# A nanobody against a Vibrio acyl-CoA synthetase

The target was an acyl-CoA synthetase from Vibrio, possibly a single domain of it. Nothing was measured at the bench: structures and binding outcomes alike were computed.

Target sequence: MNKLSTIFLTSVLSIVSTQALAHPLERLIEKNTTLYTESTESKESAYEEAMSMLTELKASSSIELKQQLDVYAINLVHKSISLDEGTYITAQEYMNEEGELLYKGVLNVAYQYLQLESNR

Starting nanobody: QVQLVESGGGLVQPGGSLRLSCVDSRSNSSKYAQNWYRQAPGKERELVAALLFPTYAKYADSVKGRFTISRDNAKNTVYLQMRDLKPEDTAVYYCNLYSVIRREDGPWGQGTQVTVSS

Co-folded model of the target and the binder:
């Protein structure tokens, strides 16, 4: 929503605002992170648990997403975290030390937030 | 805070049936897994049934084929239908929300007593 205004604001407002308070500039930051389910005994269960996890994320507020996705952001614009398109689920197969074949659901989560930037 | 109210417990003979209800007073609880637990005297609380969104249900081995978990979205109510009850099913039953992401339960309520007389 504000991607193009960042460029214009940097070049124009720096000249004009010598007598006014500095206006913060916002930058769009896009990130990916990975979430894992607990281990399950079947691939179907791994996908079902990952779908439940994705459903919980999609219904979460920006404040909840910050904690859930472990977002580390410099100068985060309050409540600006949101999920992007492109989130997808896979299942990881592995064998434990007892020789059991187990599965984990793997969420590749795409998200974005806004970062405040002033006079820098 | 989420407040869940369990009901439907009581005294029943072996082989009988009960249907427990869990009413959710908050509109946003449907995003979480919705679970039933039980705790018998002197024992640890154990998971009985889990309803993962959208409709995936899981059960403890001891209740498979006898218990059914379901949700009525219009009433914001989760049910535990218990059939073929046995004395070992005697316990206080709790419903709770479960965050799959955080792997955490919400606060516990008072529960509802189920007693199966021998």
């Amino acid at each position: 929503m504000n991607k193009l205004s960042t460029i214009f604001l940097t070049s124009v407002l720096s000249i004009v605002s010598t007598q006014a308070l500095a206006h913060p500039l916002e930058r769009l930051i896009e990130k990916n992170t990975t979430l894992y389910t607990e281990s399950t005994e079947s691939k179907e269960s791994a996908y079902e648990e990952a779908m439940s996890m994705l459903t919980e994320l999609k219904a979460s507020s920006s404040i909840e997403l910050k904690q859930q996705l472990d977002v580390y952001a410099i100068n985060l614009v309050h409540k600006s975290i949101s999920l992007d398109e492109g989130t997808y689920i896979t299942a990881q197969e592995y064998m434990n030390e007892e020789g059991e074949l187990l599965y984990k659901g793997v969420l590749n989560v795409a998200y974005q937030y806004l970062q405040l930037e002033s006079n820098r | 805070q989420v407040q869940l109210v369990e009901s439907g417990g009581g005294l029943v003979q072996p082989g009988g049936s009960l249907r427990l209800s869990c009413v959710d007073s908050r509109s946003n609880s449907s995003k979480y897994a919705q679970n039933w637990y039980r705790q018998a005297p002197g024992k640890e609380r154990e998971l009985v049934a889990a309803l993962l969104f959208p409709t995936y249900a899981k059960y403890a081995d001891s209740v498979k084929g006898r218990f059914t978990i379901s949700r009525d979205n219009a009433k914001n109510t989760v049910y535990l239908q218990m059939r073929d009850l046995k004395p070992e099913d005697t316990a206080v039953y709790y419903c709770n929300l479960y965050s799959v992401i955080r792997r955490e339960d919400g606060p516990w309520g008072q529960g509802t007593q189920v007693t199966v007389s021998s």

Residues are numbered sequentially along each chain, not by an antibody scheme.

The nanobody lay against a largely helical, acidic surface. In CDR1, K31 formed a salt bridge with target E64, and Y32 rested against target E56. In CDR2, F53 touched target T55, Y56 met target S45 and E48, and K58 paired with target E49. CDR3 engaged target E56 through S99, V100 and I101, and target M53 through the latter two, while its R102 and R103 reached target Q67 and E38, respectively.

Each round altered the current lead, initially this design. Substitutions always refer to the nanobody.

## Round 1: F53T

F53 in CDR2 had leaned on target T55. With threonine there, the design ranked worse and was set aside. The complex could not be modelled with confidence; in this background, the smaller side chain may have left too little contact surface.

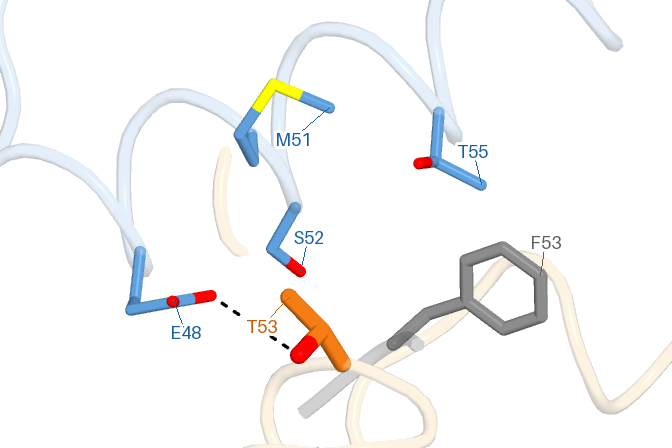
F53T near target E48, M51, S52 and T55, with the old side chain gray, the new one orange and target residues blue. Each close-up shows one of several predicted models, with close polar atoms joined by dashes; the text follows the consensus of the predictions, so the two can differ.

## Round 2: Y32M, Y56D and R102N

Y32 had touched target E56, Y56 had contacted target S45 and E48, and R102 had hydrogen-bonded to target Q67. Replacing them together was predicted to be deleterious, and the lead stood. No reliable pose emerged. Aspartate near target E48 could have been repelled, but no single substitution could be blamed.

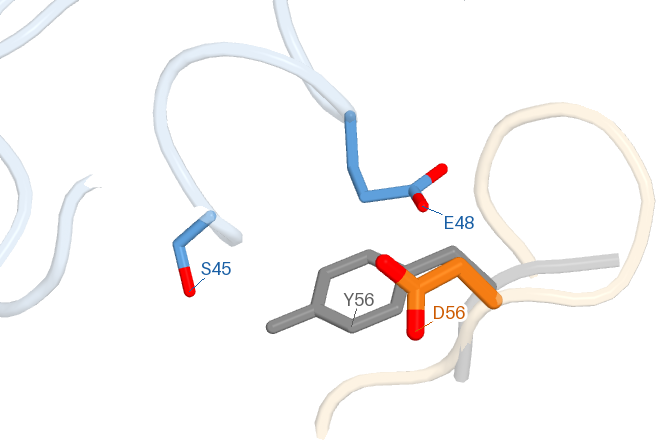
Y56D laid onto the earlier pose, beside target S45 and E48.

## Round 3: S99I

S99 in CDR3 had donated a hydrogen bond to target E56. Predicted binding was far weaker with isoleucine, which was discarded. The binding mode became uncertain, plausibly because a bulky hydrocarbon had displaced a small polar partner of the carboxylate.

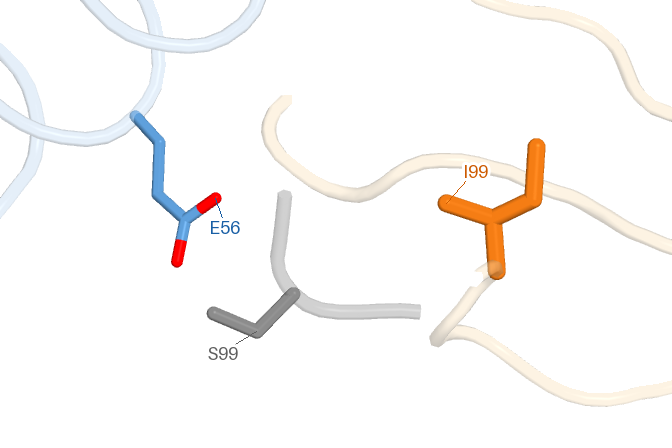
S99I laid onto the earlier pose, beside target E56.

## Round 4: L52S

L52 in CDR2 had only grazed target E49 and S52. Serine was predicted to be neutral and was not adopted. It hydrogen-bonded to target S52, while nanobody Y56 lost its bond to target S45, so gain and loss may have cancelled.

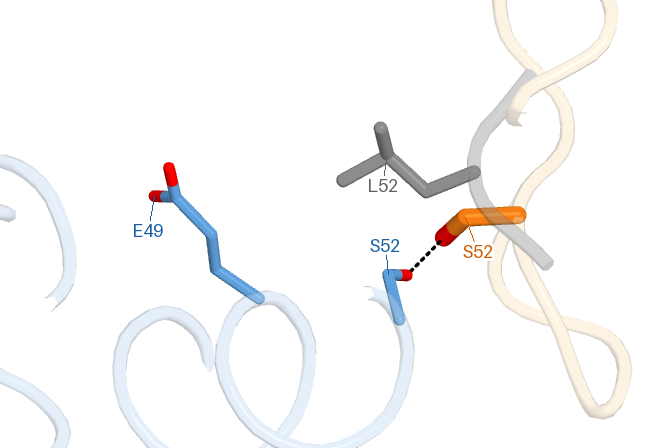
L52S with target E49 and S52.

## Round 5: R102L

R102 in CDR3 had formed a hydrogen bond with target Q67. The leucine variant ranked better and became the current lead. Leucine lay against target Q67 and Q68, suggesting that nonpolar contact with these glutamines could replace the polar bond.

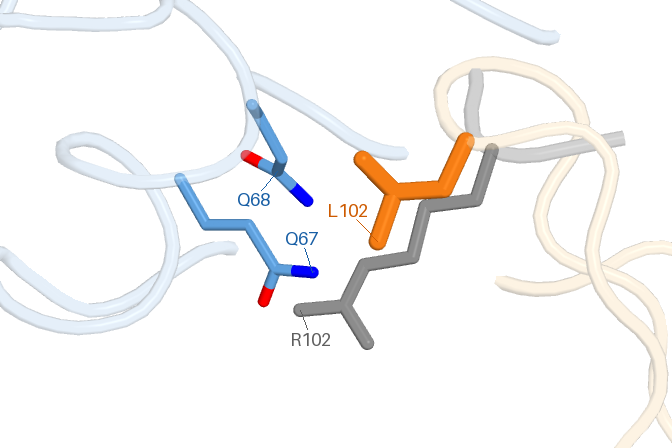
R102L with target Q67 and Q68.

## Round 6: Y56F

Y56 in CDR2 had touched target S45 and E48 and hydrogen-bonded to the serine. Removing its hydroxyl left predicted binding about the same, and tyrosine stayed. Phenylalanine retained only the contact with target E48, implying that the bond contributed little.

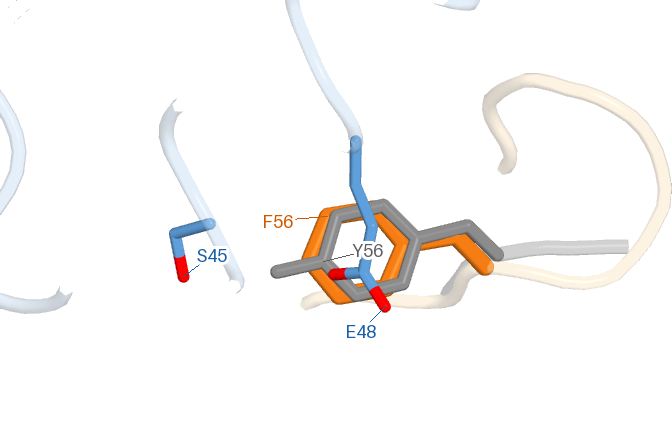
Y56F with target S45 and E48, the old binder laid onto the new pose.

## Round 7: R103N

R103 in CDR3 had formed a salt bridge with target E38 and hydrogen bonds to the backbone of target Y36 and T37. Asparagine was predicted to be deleterious and was dropped. It merely brushed target E38, apparently lacking the reach and charge to hold this loop.

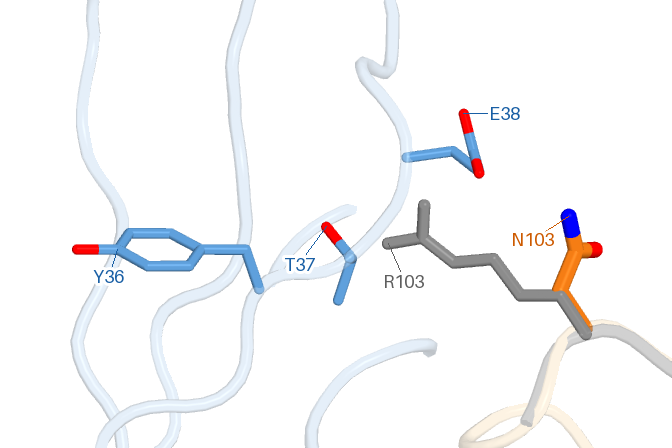
R103N with target Y36, T37 and E38.

## Round 8: S99E and L102Y

In CDR3, S99 had bonded to target E56, and L102 had rested on target Q67 and Q68. The double substitution ranked far worse, leaving the lead unchanged. No dependable pose was found. Glutamate would be expected to repel target E56, though the tyrosine may also have contributed.

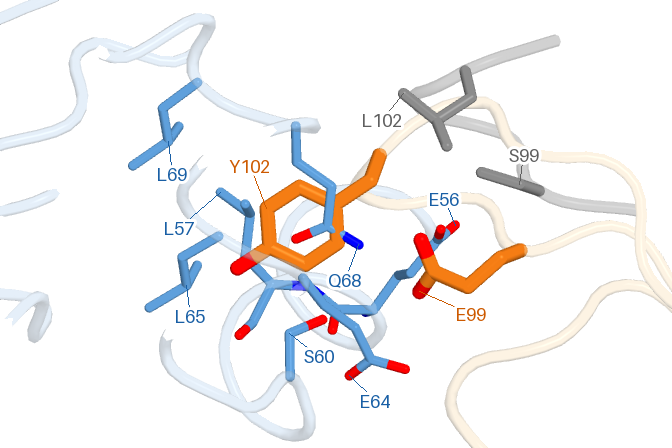
S99E and L102Y laid onto the earlier pose, near target residues including E56, E64 and Q68.

## Round 9: L102I

L102 had lain against target Q67 and Q68. Its isomer isoleucine made no appreciable difference to the ranking, so leucine remained. The same contacts persisted, suggesting that side-chain branching mattered little here.

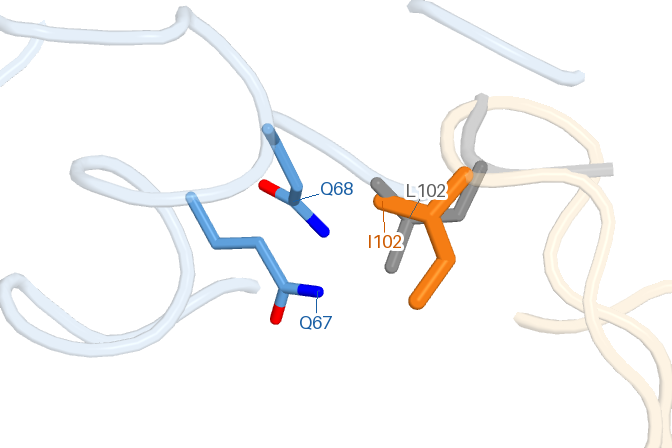
L102I with target Q67 and Q68.

## Round 10: I101Y

I101 in CDR3 had nestled among target M53, E56, L57 and Q68. Tyrosine made predicted binding much weaker and was rejected. The model could not settle on a pose, perhaps because this partly hydrophobic niche could not accommodate a long ring with a polar tip.

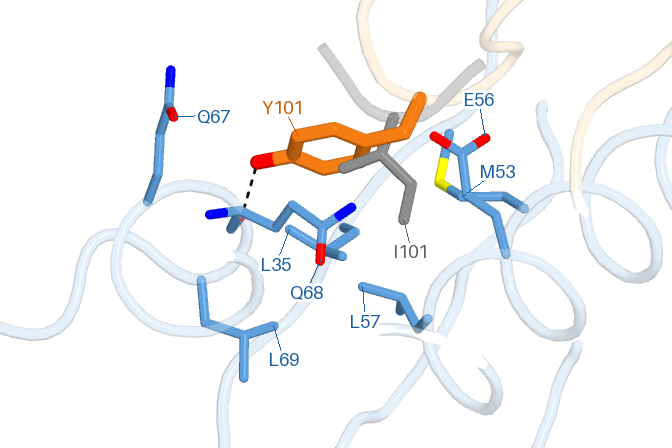
I101Y amid target residues including M53, E56, L57 and Q68.

## Round 11: A33V and P54E

Neither A33 in CDR1 nor P54 in CDR2 had touched the target consistently. Changing both was predicted to be beneficial, giving a new lead. V33 only skimmed target S52, and E54 made no lasting contact.

Elsewhere, nanobody K31 gained contact with target E56, while nanobody L52 met target E48 and formed a backbone hydrogen bond to target S52. Lost were the nanobody's links from K31 to the target A59 backbone, K58 to target E49, and L102 to target Q67. The benefit may have come from resettling the loops, but neither substitution was isolated.

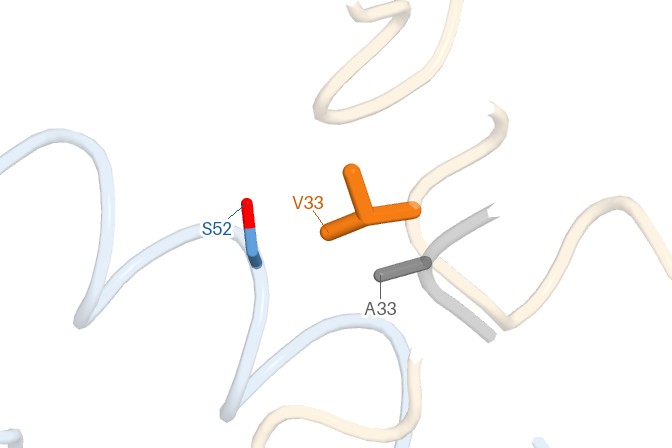
A33V beside target S52.

## Round 12: K31F

K31 in CDR1 had touched target E56 and A59 and formed a salt bridge with target E64. With phenylalanine the design ranked far worse, and lysine was kept. The pose became unreliable, consistent with removing a positive charge from an acidic neighbourhood.

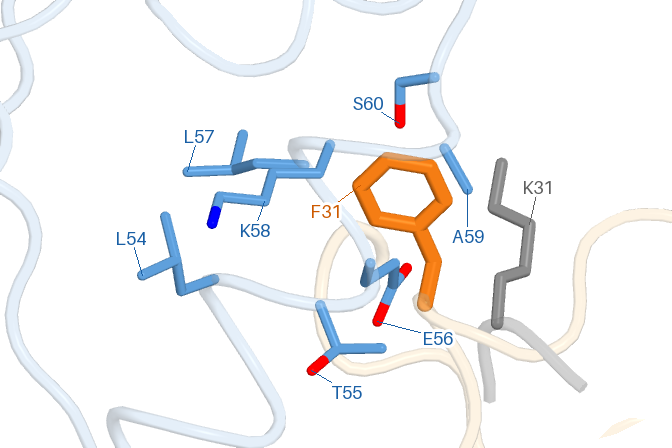
K31F laid onto the earlier pose, along target L54 to S60.

## Round 13: Y32H

Y32 in CDR1 had rested against target E56. Histidine was predicted to be strongly deleterious and went no further. It still touched that glutamate, but neighbouring K31 lost its contact with target E56 and its bridge to target E64, and nanobody L52 left target E48. New contacts, including a restored bridge from nanobody K58 to target E49, apparently did not compensate. Tyrosine may have helped position the lysine beside it.

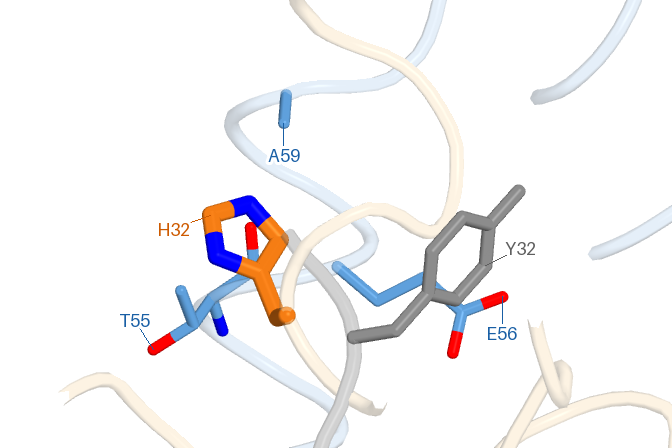
Y32H with target T55, E56 and A59.

## Round 14: F53T, V100P and L102R

F53 had touched target M51 and T55. V100 had contacted target S52 and M53, with a backbone hydrogen bond to target E56, while L102 no longer had a steady partner. Predicted binding was stronger with the three substitutions, and all entered the lead.

T53 hydrogen-bonded to target E48 and touched target M51. P100 kept valine's packing but, having no amide hydrogen, lost the backbone bond. R102 only grazed target Q67. In CDR2, K58 regained its bridge to target E49, while other contacts were exchanged. Proline may have stiffened CDR3, but credit could not be apportioned. F53T alone had ranked worse in round 1, so its effect evidently depended on its surroundings.

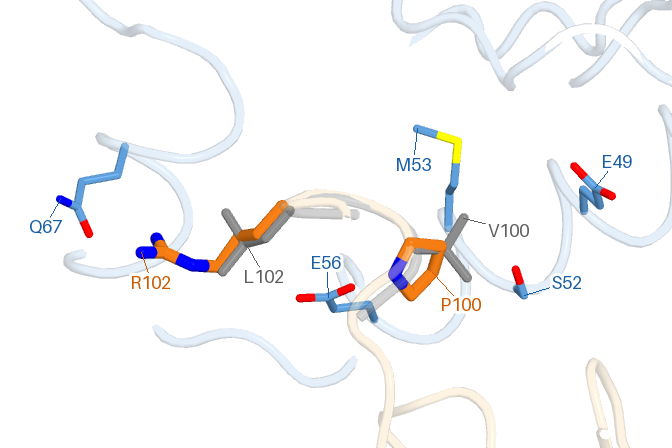
V100P and L102R with target E49, S52, M53, E56 and Q67.

## Round 15: K31R, Y32F and P100V

K31 had contacted target E56, A59, S60 and E64; Y32, target E56; and P100, target S52 and M53. This combination ranked worse and was not retained. R31 kept the bridge to target E64 but left target E56, which F32 still touched. V100 recovered its backbone bond to that glutamate but lost target S52. With so much preserved, the contacts did not clearly explain the decline.

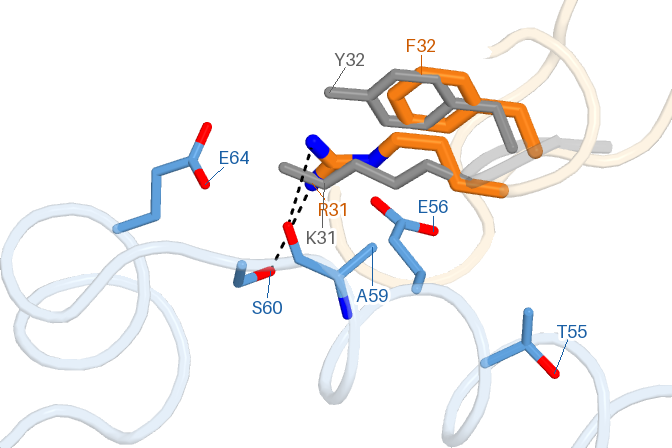
K31R and Y32F with target T55, E56, A59, S60 and E64.

## Round 16: K31L

K31 had bridged to target E64, hydrogen-bonded to target S60 and touched target E56 and A59. Leucine gave far weaker predicted binding, and the lead held. It kept only target A59, and nanobody I101 lost its backbone bond to target E56. As with phenylalanine, hydrophobic bulk seemed unable to replace a charged tip.

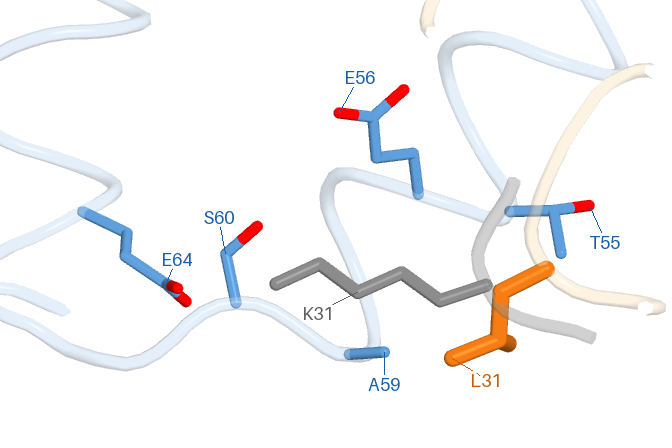
K31L with target T55, E56, A59, S60 and E64.

## Round 17: L52V

L52 in CDR2 had lain against target E48 and E49. Valine was predicted to be beneficial and was carried forward. It kept both contacts, while nanobody T53 gained packing against target E48 and nanobody Y56 against target S45. A shorter side chain that still made these contacts may have let the loop sit closer.

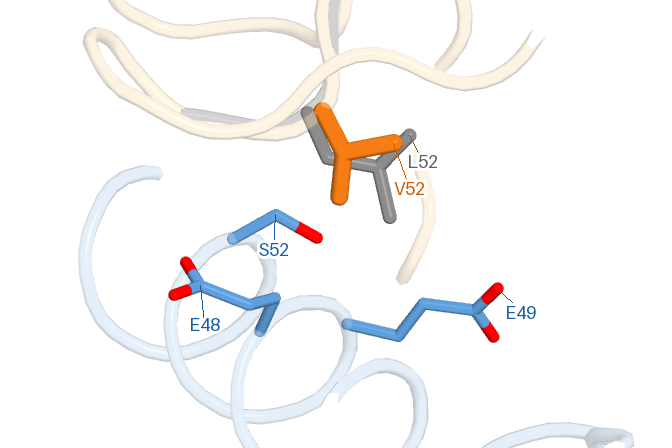
L52V with target E48, E49 and S52, the old binder laid onto the new pose.

## The resulting design

Round 17 gave the best design overall, carrying A33V, L52V, F53T, P54E and V100P, with arginine restored at 102. It ranked far better than the start, and its interface was modelled with confidence.

Final nanobody: QVQLVESGGGLVQPGGSLRLSCVDSRSNSSKYVQNWYRQAPGKERELVAALVTETYAKYADSVKGRFTISRDNAKNTVYLQMRDLKPEDTAVYYCNLYSPIRREDGPWGQGTQVTVSS

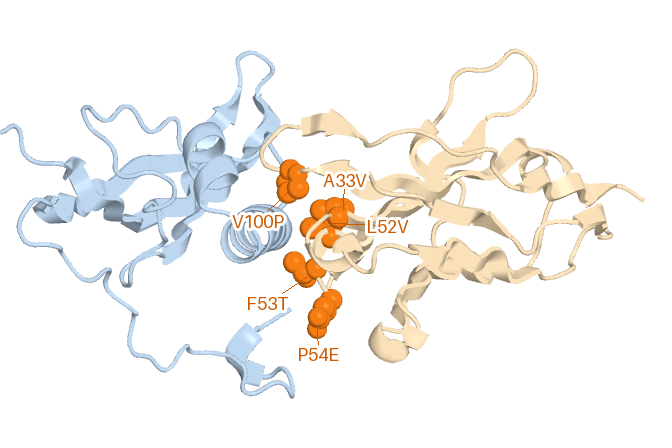
The final complex, with the target pale blue, the binder pale orange and side chains differing from the start as orange spheres.

## What the target wants from a binder

The predictions favored positive charge at nanobody positions 31 and 103, with lysine facing target E64 and arginine facing target E38. Around target E56 they favored nanobody Y32, a small hydrogen-bond donor at 99, and an aliphatic I101 reaching target M53 and L57.

Near target E48 and E49, they favored a compact valine at nanobody position 52 and accepted either tyrosine or phenylalanine at 56. Nanobody V33 with E54, and T53 with P100 and R102, were supported only as combinations. Position 102 accepted leucine, isoleucine or arginine, depending on the background.

The predictions argued against hydrophobic residues at nanobody position 31, histidine at 32, bulk at 99, tyrosine at 101 and a short, neutral side chain at 103. Acidic residues at 56 or 99, facing target glutamates, were also suspect, though tested only alongside other substitutions.